# Side-chain swaps in a minibinder against a DUF5071 protein

The target is a DUF5071 domain-containing protein from Pseudoalteromonas.

Target sequence: MNSNIVPQNKHDLDACINLQAIPNSELPLYFEQLLPWLQDINWPVALPVAEKLSQANDDLVPFINEILLGNDDIWKCNAIEYLIMKLKPQVMESALVEVVKIINSPTQSEIDEGVNLIAREAVFYYSHCV

Its binding site spans several helices and neighbouring loops, and is engaged by a 69-residue minibinder.

Starting binder sequence: QPPGQLTEKEKALIVIYKFRYHMKQYLNQYNNSDDPDDKLKTAKEAKEYAEKNGEEFIKALEAFVKTLQ

Co-folded model of the target and the binder:
Amino acid sequence: MNSNIVPQNKHDLDACINLQAIPNSELPLYFEQLLPWLQDINWPVALPVAEKLSQANDDLVPFINEILLGNDDIWKCNAIEYLIMKLKPQVMESALVEVVKIINSPTQSEIDEGVNLIAREAVFYYSHCV
Amino acid sequence: QPPGQLTEKEKALIVIYKFRYHMKQYLNQYNNSDDPDDKLKTAKEAKEYAEKNGEEFIKALEAFVKTLQ
Repeated sequence: MNSNIVPQNKHDLDACINLQAIPNSELPLYFEQLLPWLQDINWPVALPVAEKLSQANDDLVPFINEILLGNDDIWKCNAIEYLIMKLKPQVMESALVEVVKIINSPTQSEIDEGVNLIAREAVFYYSHCV
Repeated sequence: QPPGQLTEKEKALIVIYKFRYHMKQYLNQYNNSDDPDDKLKTAKEAKEYAEKNGEEFIKALEAFVKTLQ
């Protein structure tokens, strides 16, 4: 019986079931270990992990910021599209602070990979739909 | 609140880049797998993604080209 909360591989859907069952108050214990599962959104565990993380409070934001300040531009795109744009409104507003900095001062790699475009979409979405 | 209107060029490019990075992720997953069954499953998922999203992608390419004229 798999009792893990954090997936052990890209196919560990039992962990995703366990993850959905934990109360939101315990979720911060797992932020650092869960966020890497968004590095490839097509991994079977990625969307379930993102869905649960979207229920988090603003203490998730510093961990999202580490992704946005890092070097994995695909991970940034996934974090913006599938996590930041699904956050509760107050948390989304806080997470968008670093997203706006990407819009204003993108690296060349972020431009080449389209992170700045996804960032603009997220800000547009917040401004018009949230 | 950041102000924002997405230009027609930006709207097209967002669609183009989303399709691109999803396909890059499928390619990475395919190339990094040592399991033939996993490779086949990945290829099927990429095909399904392309079938679902490919018309929108082609339309976005056409729209983008119009913005260059």

The middle of the site is acidic, with target Glu81, Glu113 and Glu121 alongside nonpolar Ile74, Leu117 and Ile118. Target Arg120 and Phe124 lie at one end, and target Lys10, Asn42 and Trp43 at the other. The binder lays its first helix across this surface, assisted by its N-terminal loop and second helix. All structures and binding outcomes described here come from computational prediction, not measurement.

Swaps always refer to the binder, and each design is compared with the parent sequence, the best one found up to that point.

## 1. Gln5Glu, Leu27Val

Gln5, in the N-terminal loop, hydrogen-bonds through its backbone to target Arg120, while Leu27 in the first helix has no consistent target contact. The pair of swaps is expected to enhance affinity, and both are carried forward.

Glu5 keeps the backbone bond and Val27 stays off the interface. Binder Tyr17 and Tyr21 gain hydrogen bonds to the backbones of target Asp112 and Glu113, respectively, although Tyr21 loses its bond to target Glu81. A negative charge near target Arg120 may help, but neither swap is tested alone.

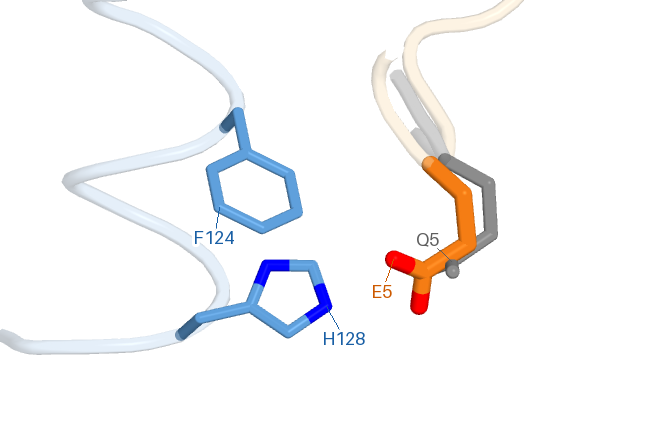
Gln5Glu near target Phe124 and His128, with the old side chain gray, the new one orange and target residues blue. The close-ups each come from a single predicted structure, whose polar contacts are dashed; the text follows the consensus of the predictions, so the two can differ.

## 2. Pro3Ile, Glu10Ala, Arg20Glu, Tyr21Phe

Loop residue Pro3 rests on target Val123. In the first helix, Glu10 and Arg20 form salt bridges with target Arg120 and Glu113, respectively, and Tyr21 hydrogen-bonds to the target backbone at Glu113 and Gly114. This design is expected to reduce affinity sharply.

No reliable binding mode emerges. Removing two salt bridges and a hydroxyl, while placing an acid beside target Glu113, plausibly undermines the charge match.

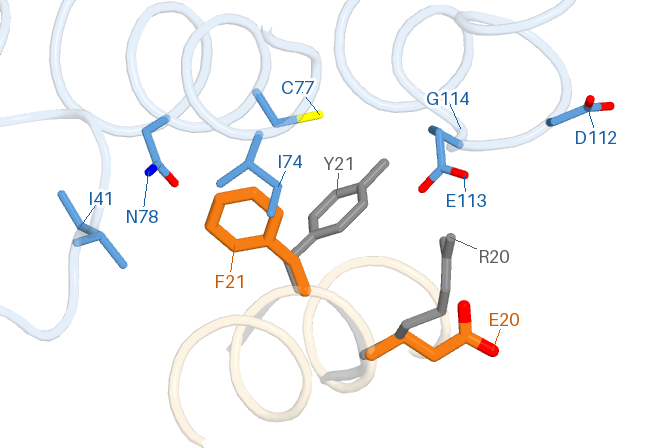
Tyr21Phe and Arg20Glu, overlaid on the parent's pose, near target Ile74, Cys77, Asp112 and Glu113.

## 3. Pro3Arg, Leu13Ile, Tyr17Lys, Lys18Glu

Pro3 contacts target Val123. Along the first helix, Leu13 and Tyr17 lie against target Leu117, and Lys18 bridges target Glu81 and Glu121. A large reduction in affinity is expected.

The binder cannot be placed with confidence. Charge reversal between two target glutamates is a likely contributor, though the other swaps may share the cost.

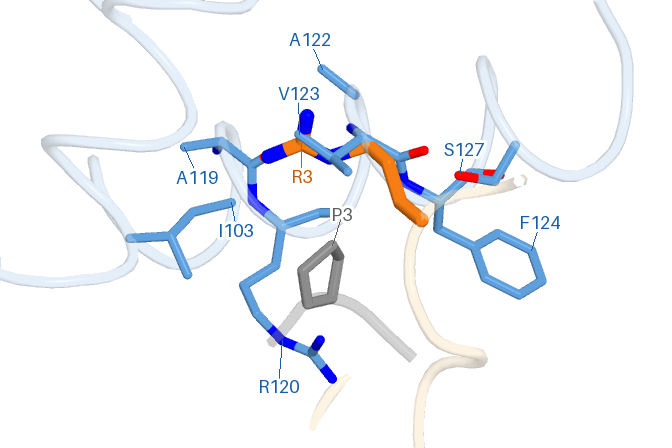
Pro3Arg, overlaid on the parent's pose, near target Ile103, Arg120 and Val123.

## 4. Tyr17Phe, Lys18Arg

Tyr17 covers target Glu113, Gly114 and Leu117 and hydrogen-bonds to the backbone of target Asp112. Lys18 touches target Ile118 in addition to making its two salt bridges. Together, the swaps are expected to reduce affinity greatly.

Phe17 loses contact with target Asp112 and Glu113, while Arg18 keeps both bridges but leaves target Ile118. The binder's loop also loses contacts. The less polar ring, the bulkier cation or both may fit this acidic surface poorly.

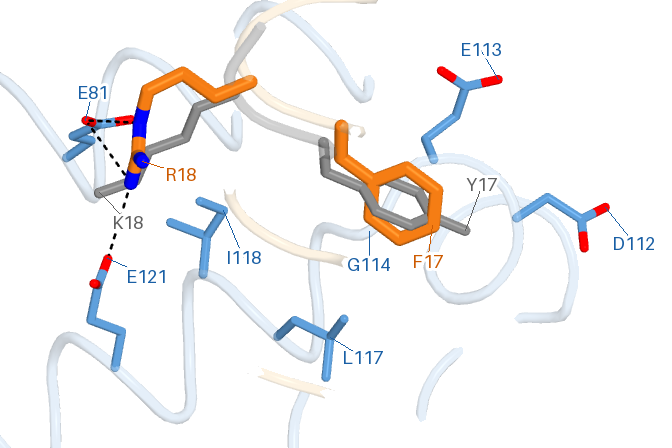
Tyr17Phe and Lys18Arg with target Glu81, Asp112, Leu117 and Glu121.

## 5. Glu5Lys, Tyr17Phe, Lys18Arg, Tyr26Phe

The previous two swaps recur alongside changes to Glu5, whose backbone bonds to target Arg120, and Tyr26, which lies against target Asn42 from late in the first helix. Expected affinity again falls far below that of the parent sequence.

Lys5 rests on target Phe124 and Phe26 retains its neighbour, but Arg18 now bridges only target Glu81. The pair shared with design 4 could account for the loss, leaving the other two swaps hard to judge.

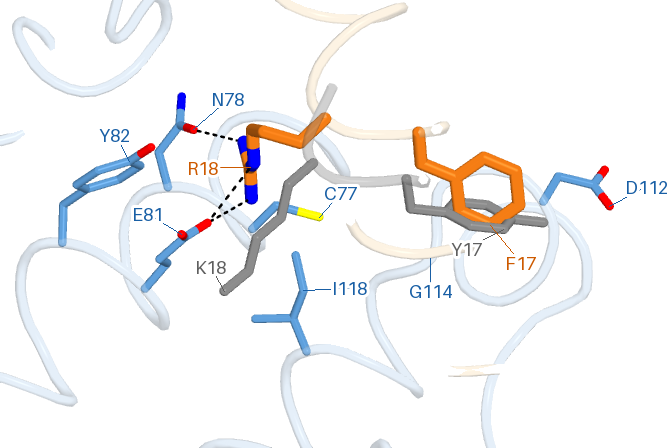
Tyr17Phe and Lys18Arg with target Glu81, Asp112, Gly114 and Ile118.

## 6. Tyr26Trp, Lys41Glu

Tyr26 contacts target Asn42, and Lys41 in the second helix only grazes target His11. The combination is expected to enhance affinity and becomes the parent sequence.

Trp26 stays against target Asn42, while Glu41 has no persistent partner. Binder Pro3 and Glu10 gain packing against target Arg120, and binder Arg20 takes over from Tyr17 in bonding to the backbone of target Asp112. The larger ring, or less positive charge near target Lys10, might help, but the contacts do not settle the cause.

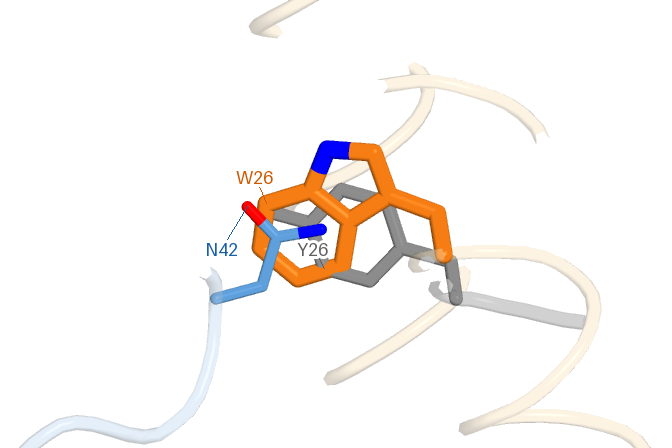
Tyr26Trp beside target Asn42.

## 7. Glu5Leu, Tyr17Trp

In the new parent, Glu5 hydrogen-bonds to target Arg120 and His128, and Tyr17 covers target Glu113, Gly114 and Leu117. These swaps are expected to reduce affinity substantially.

Leu5 makes neither bond and merely brushes target Phe124. Trp17 loses target Leu117, and binder Pro3 and Gly4 lose their contacts too. A loosened loop and an oversized ring at position 17 are both plausible causes.

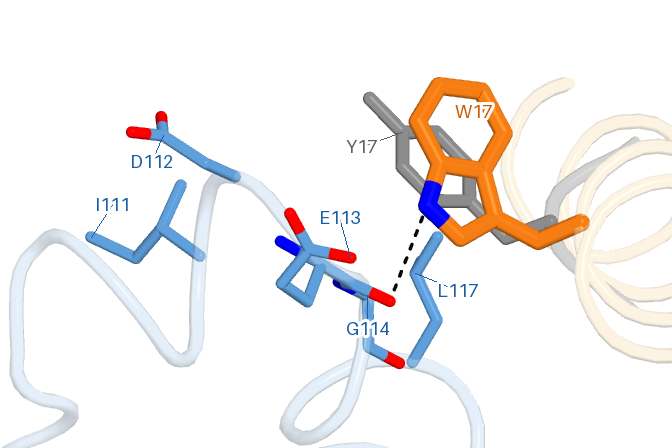
Tyr17Trp with target Glu113, Gly114 and Leu117.

## 8. Gly4Gln, Ile14Met, Gln29Met, Asp38Ala

The Gly4 backbone bonds to target Arg120, and Ile14 in the first helix sits against target Leu117 and Glu121. Gln29, later in that helix, hydrogen-bonds to target Lys10, which also forms a salt bridge with Asp38 of the binder's second helix. The expected result is a steep reduction in affinity.

The modelled complex is too uncertain to assign contacts. Losing both polar partners of target Lys10 may matter, as may replacing a flexible glycine or a branched isoleucine.

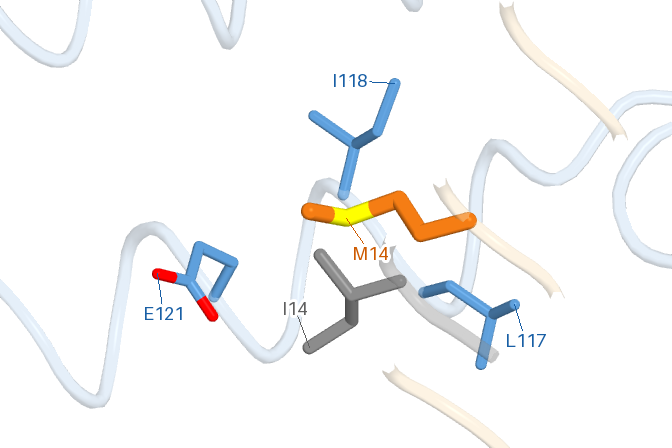
Ile14Met with target Leu117, Ile118 and Glu121.

## 9. Lys18Glu, Trp26Tyr

Lys18 pairs with target Glu81 and Glu121, and Trp26 leans on target Asn42. Affinity is expected to be greatly reduced.

Glu18 loses both salt bridges and brings a like charge close to target Glu81, whereas Tyr26 preserves the contact with target Asn42. Since tyrosine already occupies position 26 in earlier parents, the charge reversal is the more probable cause.

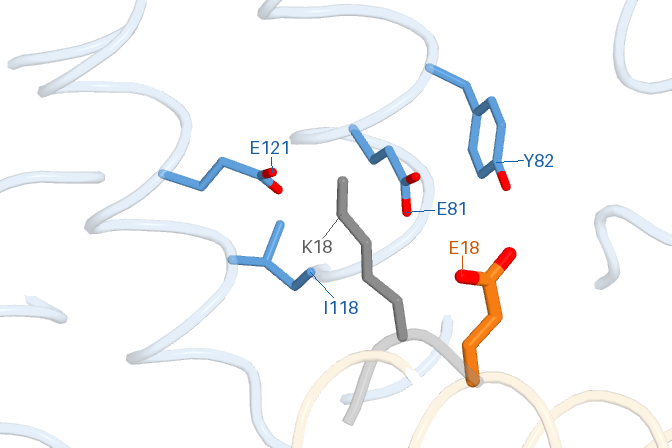
Lys18Glu with target Glu81, Tyr82, Ile118 and Glu121.

## 10. Glu10Thr, Tyr21Leu, Asp38Glu, Lys39Arg

Glu10 pairs with target Arg120, and Asp38 with target Lys10. Tyr21 touches target Cys77 and hydrogen-bonds to target Glu81, while Lys39 in the second helix has no regular partner. The design is expected to reduce affinity.

Thr10 and Glu38 make only glancing contacts, and Arg39 remains off the interface. Leu21 meets target Ile74 and Cys77 but has no polar group to offer. The two lost salt bridges probably contribute; at position 38, keeping the charge does not preserve the pairing here.

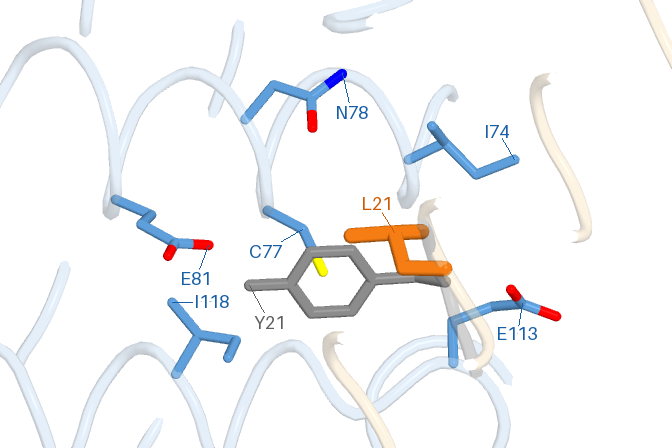
Tyr21Leu with target Ile74, Cys77 and Glu81.

## 11. Glu5Arg, Glu10Asp, Lys18Glu, Lys24Arg

Glu5 and Glu10 both engage target Arg120, Lys18 bridges target Glu81 and Glu121, and Lys24 in the first helix pairs with target Glu113. Swapping all four is expected to reduce affinity severely.

The prediction yields no dependable arrangement of the two chains. Repulsion is a reasonable explanation, since Glu18 would face acids, as in design 9, and Arg5 would lie near target Arg120.

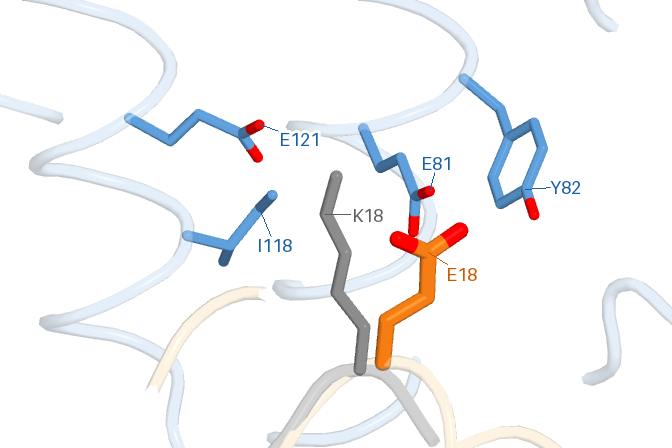
Lys18Glu, overlaid on the parent's pose, near target Glu81 and Glu121.

## 12. Leu13Asp, Arg20Lys

Leu13 lies against target Leu117, while Arg20 forms a salt bridge with target Glu113 and bonds to the backbone of target Asp112. For this pair, a large reduction in affinity is expected.

Asp13 and Lys20 scarcely reach those partners. Aspartate is probably a poor neighbour for a nonpolar leucine, and lysine lacks the broad guanidinium group that lets arginine engage several acceptors. Either change could dominate.

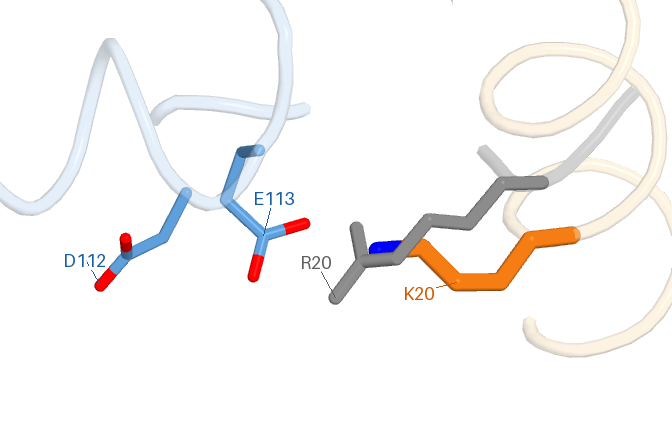
Arg20Lys beside target Asp112 and Glu113.

## 13. Tyr21Ile, Lys24Leu, Trp26Met, Asn28Val

In the first helix, Tyr21 bonds to target Glu81, Lys24 pairs with target Glu113, Trp26 contacts target Asn42, and Asn28 grazes target Ile74. The set is expected to reduce affinity by a wide margin.

Ile21 sits against target Ile74 and Cys77, and Met26 keeps target Asn42, but Leu24 and Val28 make no lasting contact. Nonpolar packing apparently fails to replace the polar interactions with the target's glutamates.

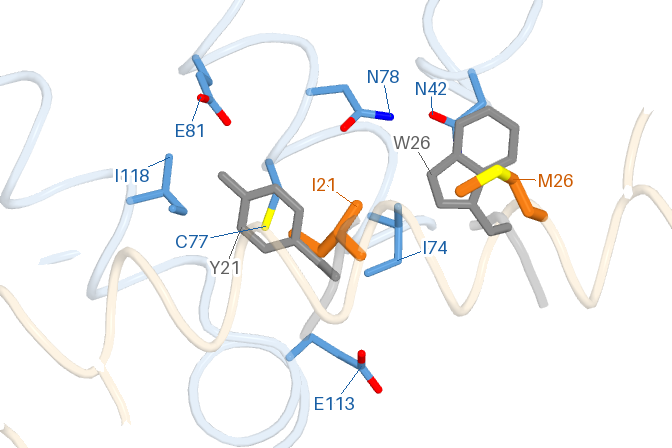
Tyr21Ile and Trp26Met with target Asn42, Ile74, Cys77 and Glu81.

## 14. Glu5Gln, Trp26Tyr, Val27Leu, Thr42Ile

Three of these swaps restore starting residues. Glu5 bonds to target Arg120 and His128, Trp26 contacts target Asn42, and neither Val27 nor Thr42 in the binder's second helix has a stable partner. Reduced affinity is expected.

Gln5 keeps a backbone bond to target Arg120 but loses target His128. Tyr26 holds its contact, and Ile42 skims target Lys10. Undoing both swaps from design 1 may explain the decline, although no single change is isolated.

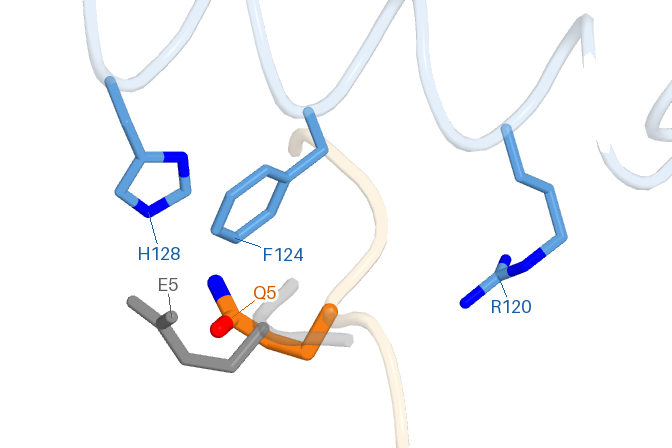
Glu5Gln with target Arg120, Phe124 and His128.

## 15. Pro3Ile, Tyr21Arg, Trp26Tyr, Lys59Glu

Pro3 rests on target Arg120 and Val123, Tyr21 engages target Cys77 and Glu81, and Trp26 touches target Asn42. Lys59, in the second helix, has no consistent target contact. These swaps are expected to enhance affinity, and all four enter the parent sequence.

Ile3 reaches target Ile103 as well as Val123. Arg21 lies along target Ile74, Cys77 and Glu113 and bonds to the backbone of the last. Tyr26 keeps its contact, Glu59 makes none, and binder Gln1 and Pro2 now engage target Arg120. Better nonpolar packing in the loop and a long cation near the acidic centre are plausible contributors, but their effects cannot be separated.

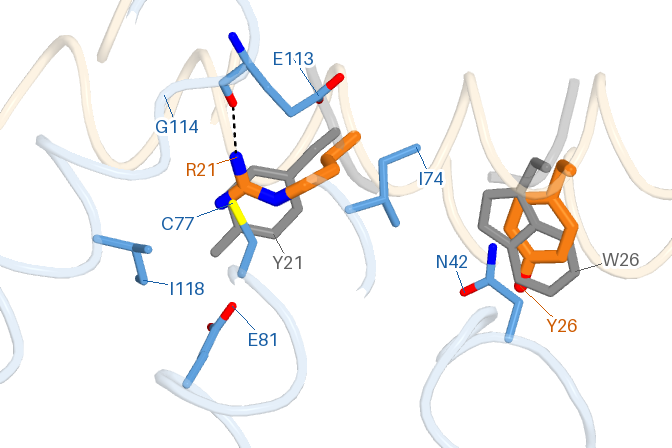
Tyr21Arg and Trp26Tyr with target Asn42, Ile74, Cys77 and Glu113.

## 16. Asn28His, Gln29His

Asn28 lightly touches target Ile74. Gln29 hydrogen-bonds to target Lys10 and Asp40 and lies against target Trp43. The two histidines are expected to reduce affinity, so the parent sequence stands.

His28 has no stable contact, and His29 retains target Lys10 but loses target Asp40 and Trp43. A rigid ring may be less able than glutamine's flexible side chain to serve several partners.

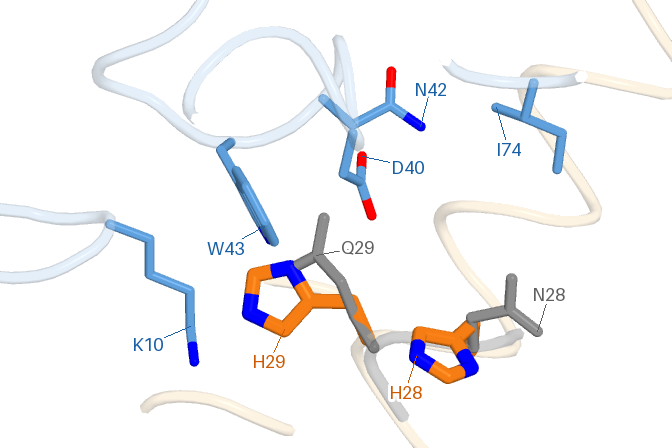
Gln29His and Asn28His with target Lys10, Asp40, Trp43 and Ile74.

## Final design and target preferences

Design 15 is the best overall and is expected to enhance affinity greatly over the start. It carries Pro3Ile, Gln5Glu, Tyr21Arg, Leu27Val, Lys41Glu and Lys59Glu, with position 26 back at tyrosine, and its interface is predicted with confidence.

Final binder sequence: QPIGELTEKEKALIVIYKFRRHMKQYVNQYNNSDDPDDKLETAKEAKEYAEKNGEEFIEALEAFVKTLQ

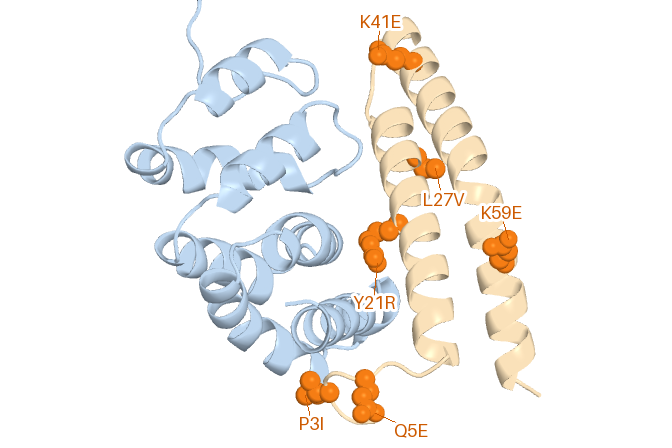
The final complex, with the target pale blue, the binder pale orange and side chains that differ from the start as orange spheres.

Because every design combines swaps, preferences at single positions remain inferences. At the centre, the predictions favor a positively charged helix face: binder Lys18 between target Glu81 and Glu121, and binder Arg20, Arg21 and Lys24 around target Glu113. Next to these, binder Leu13, Ile14 and Tyr17 provide nonpolar cover for target Leu117.

At the ends, they favor acids, with binder Glu10 and Glu5 near target Arg120 and binder Asp38 opposite target Lys10. Binder Ile3 suits the patch at target Ile103 and Val123. Binder His22, Gln25 and Gln29 supply hydrogen bonds around target Asp40 to Asn42, where position 26 accommodates tyrosine or tryptophan.

The predictions disfavor designs that put acids at binder positions 13, 18 or 20, use purely nonpolar side chains at 21, 24 or 29, or give up the outer salt bridges. Even conservative swaps warrant caution, particularly Tyr17Phe combined with Lys18Arg.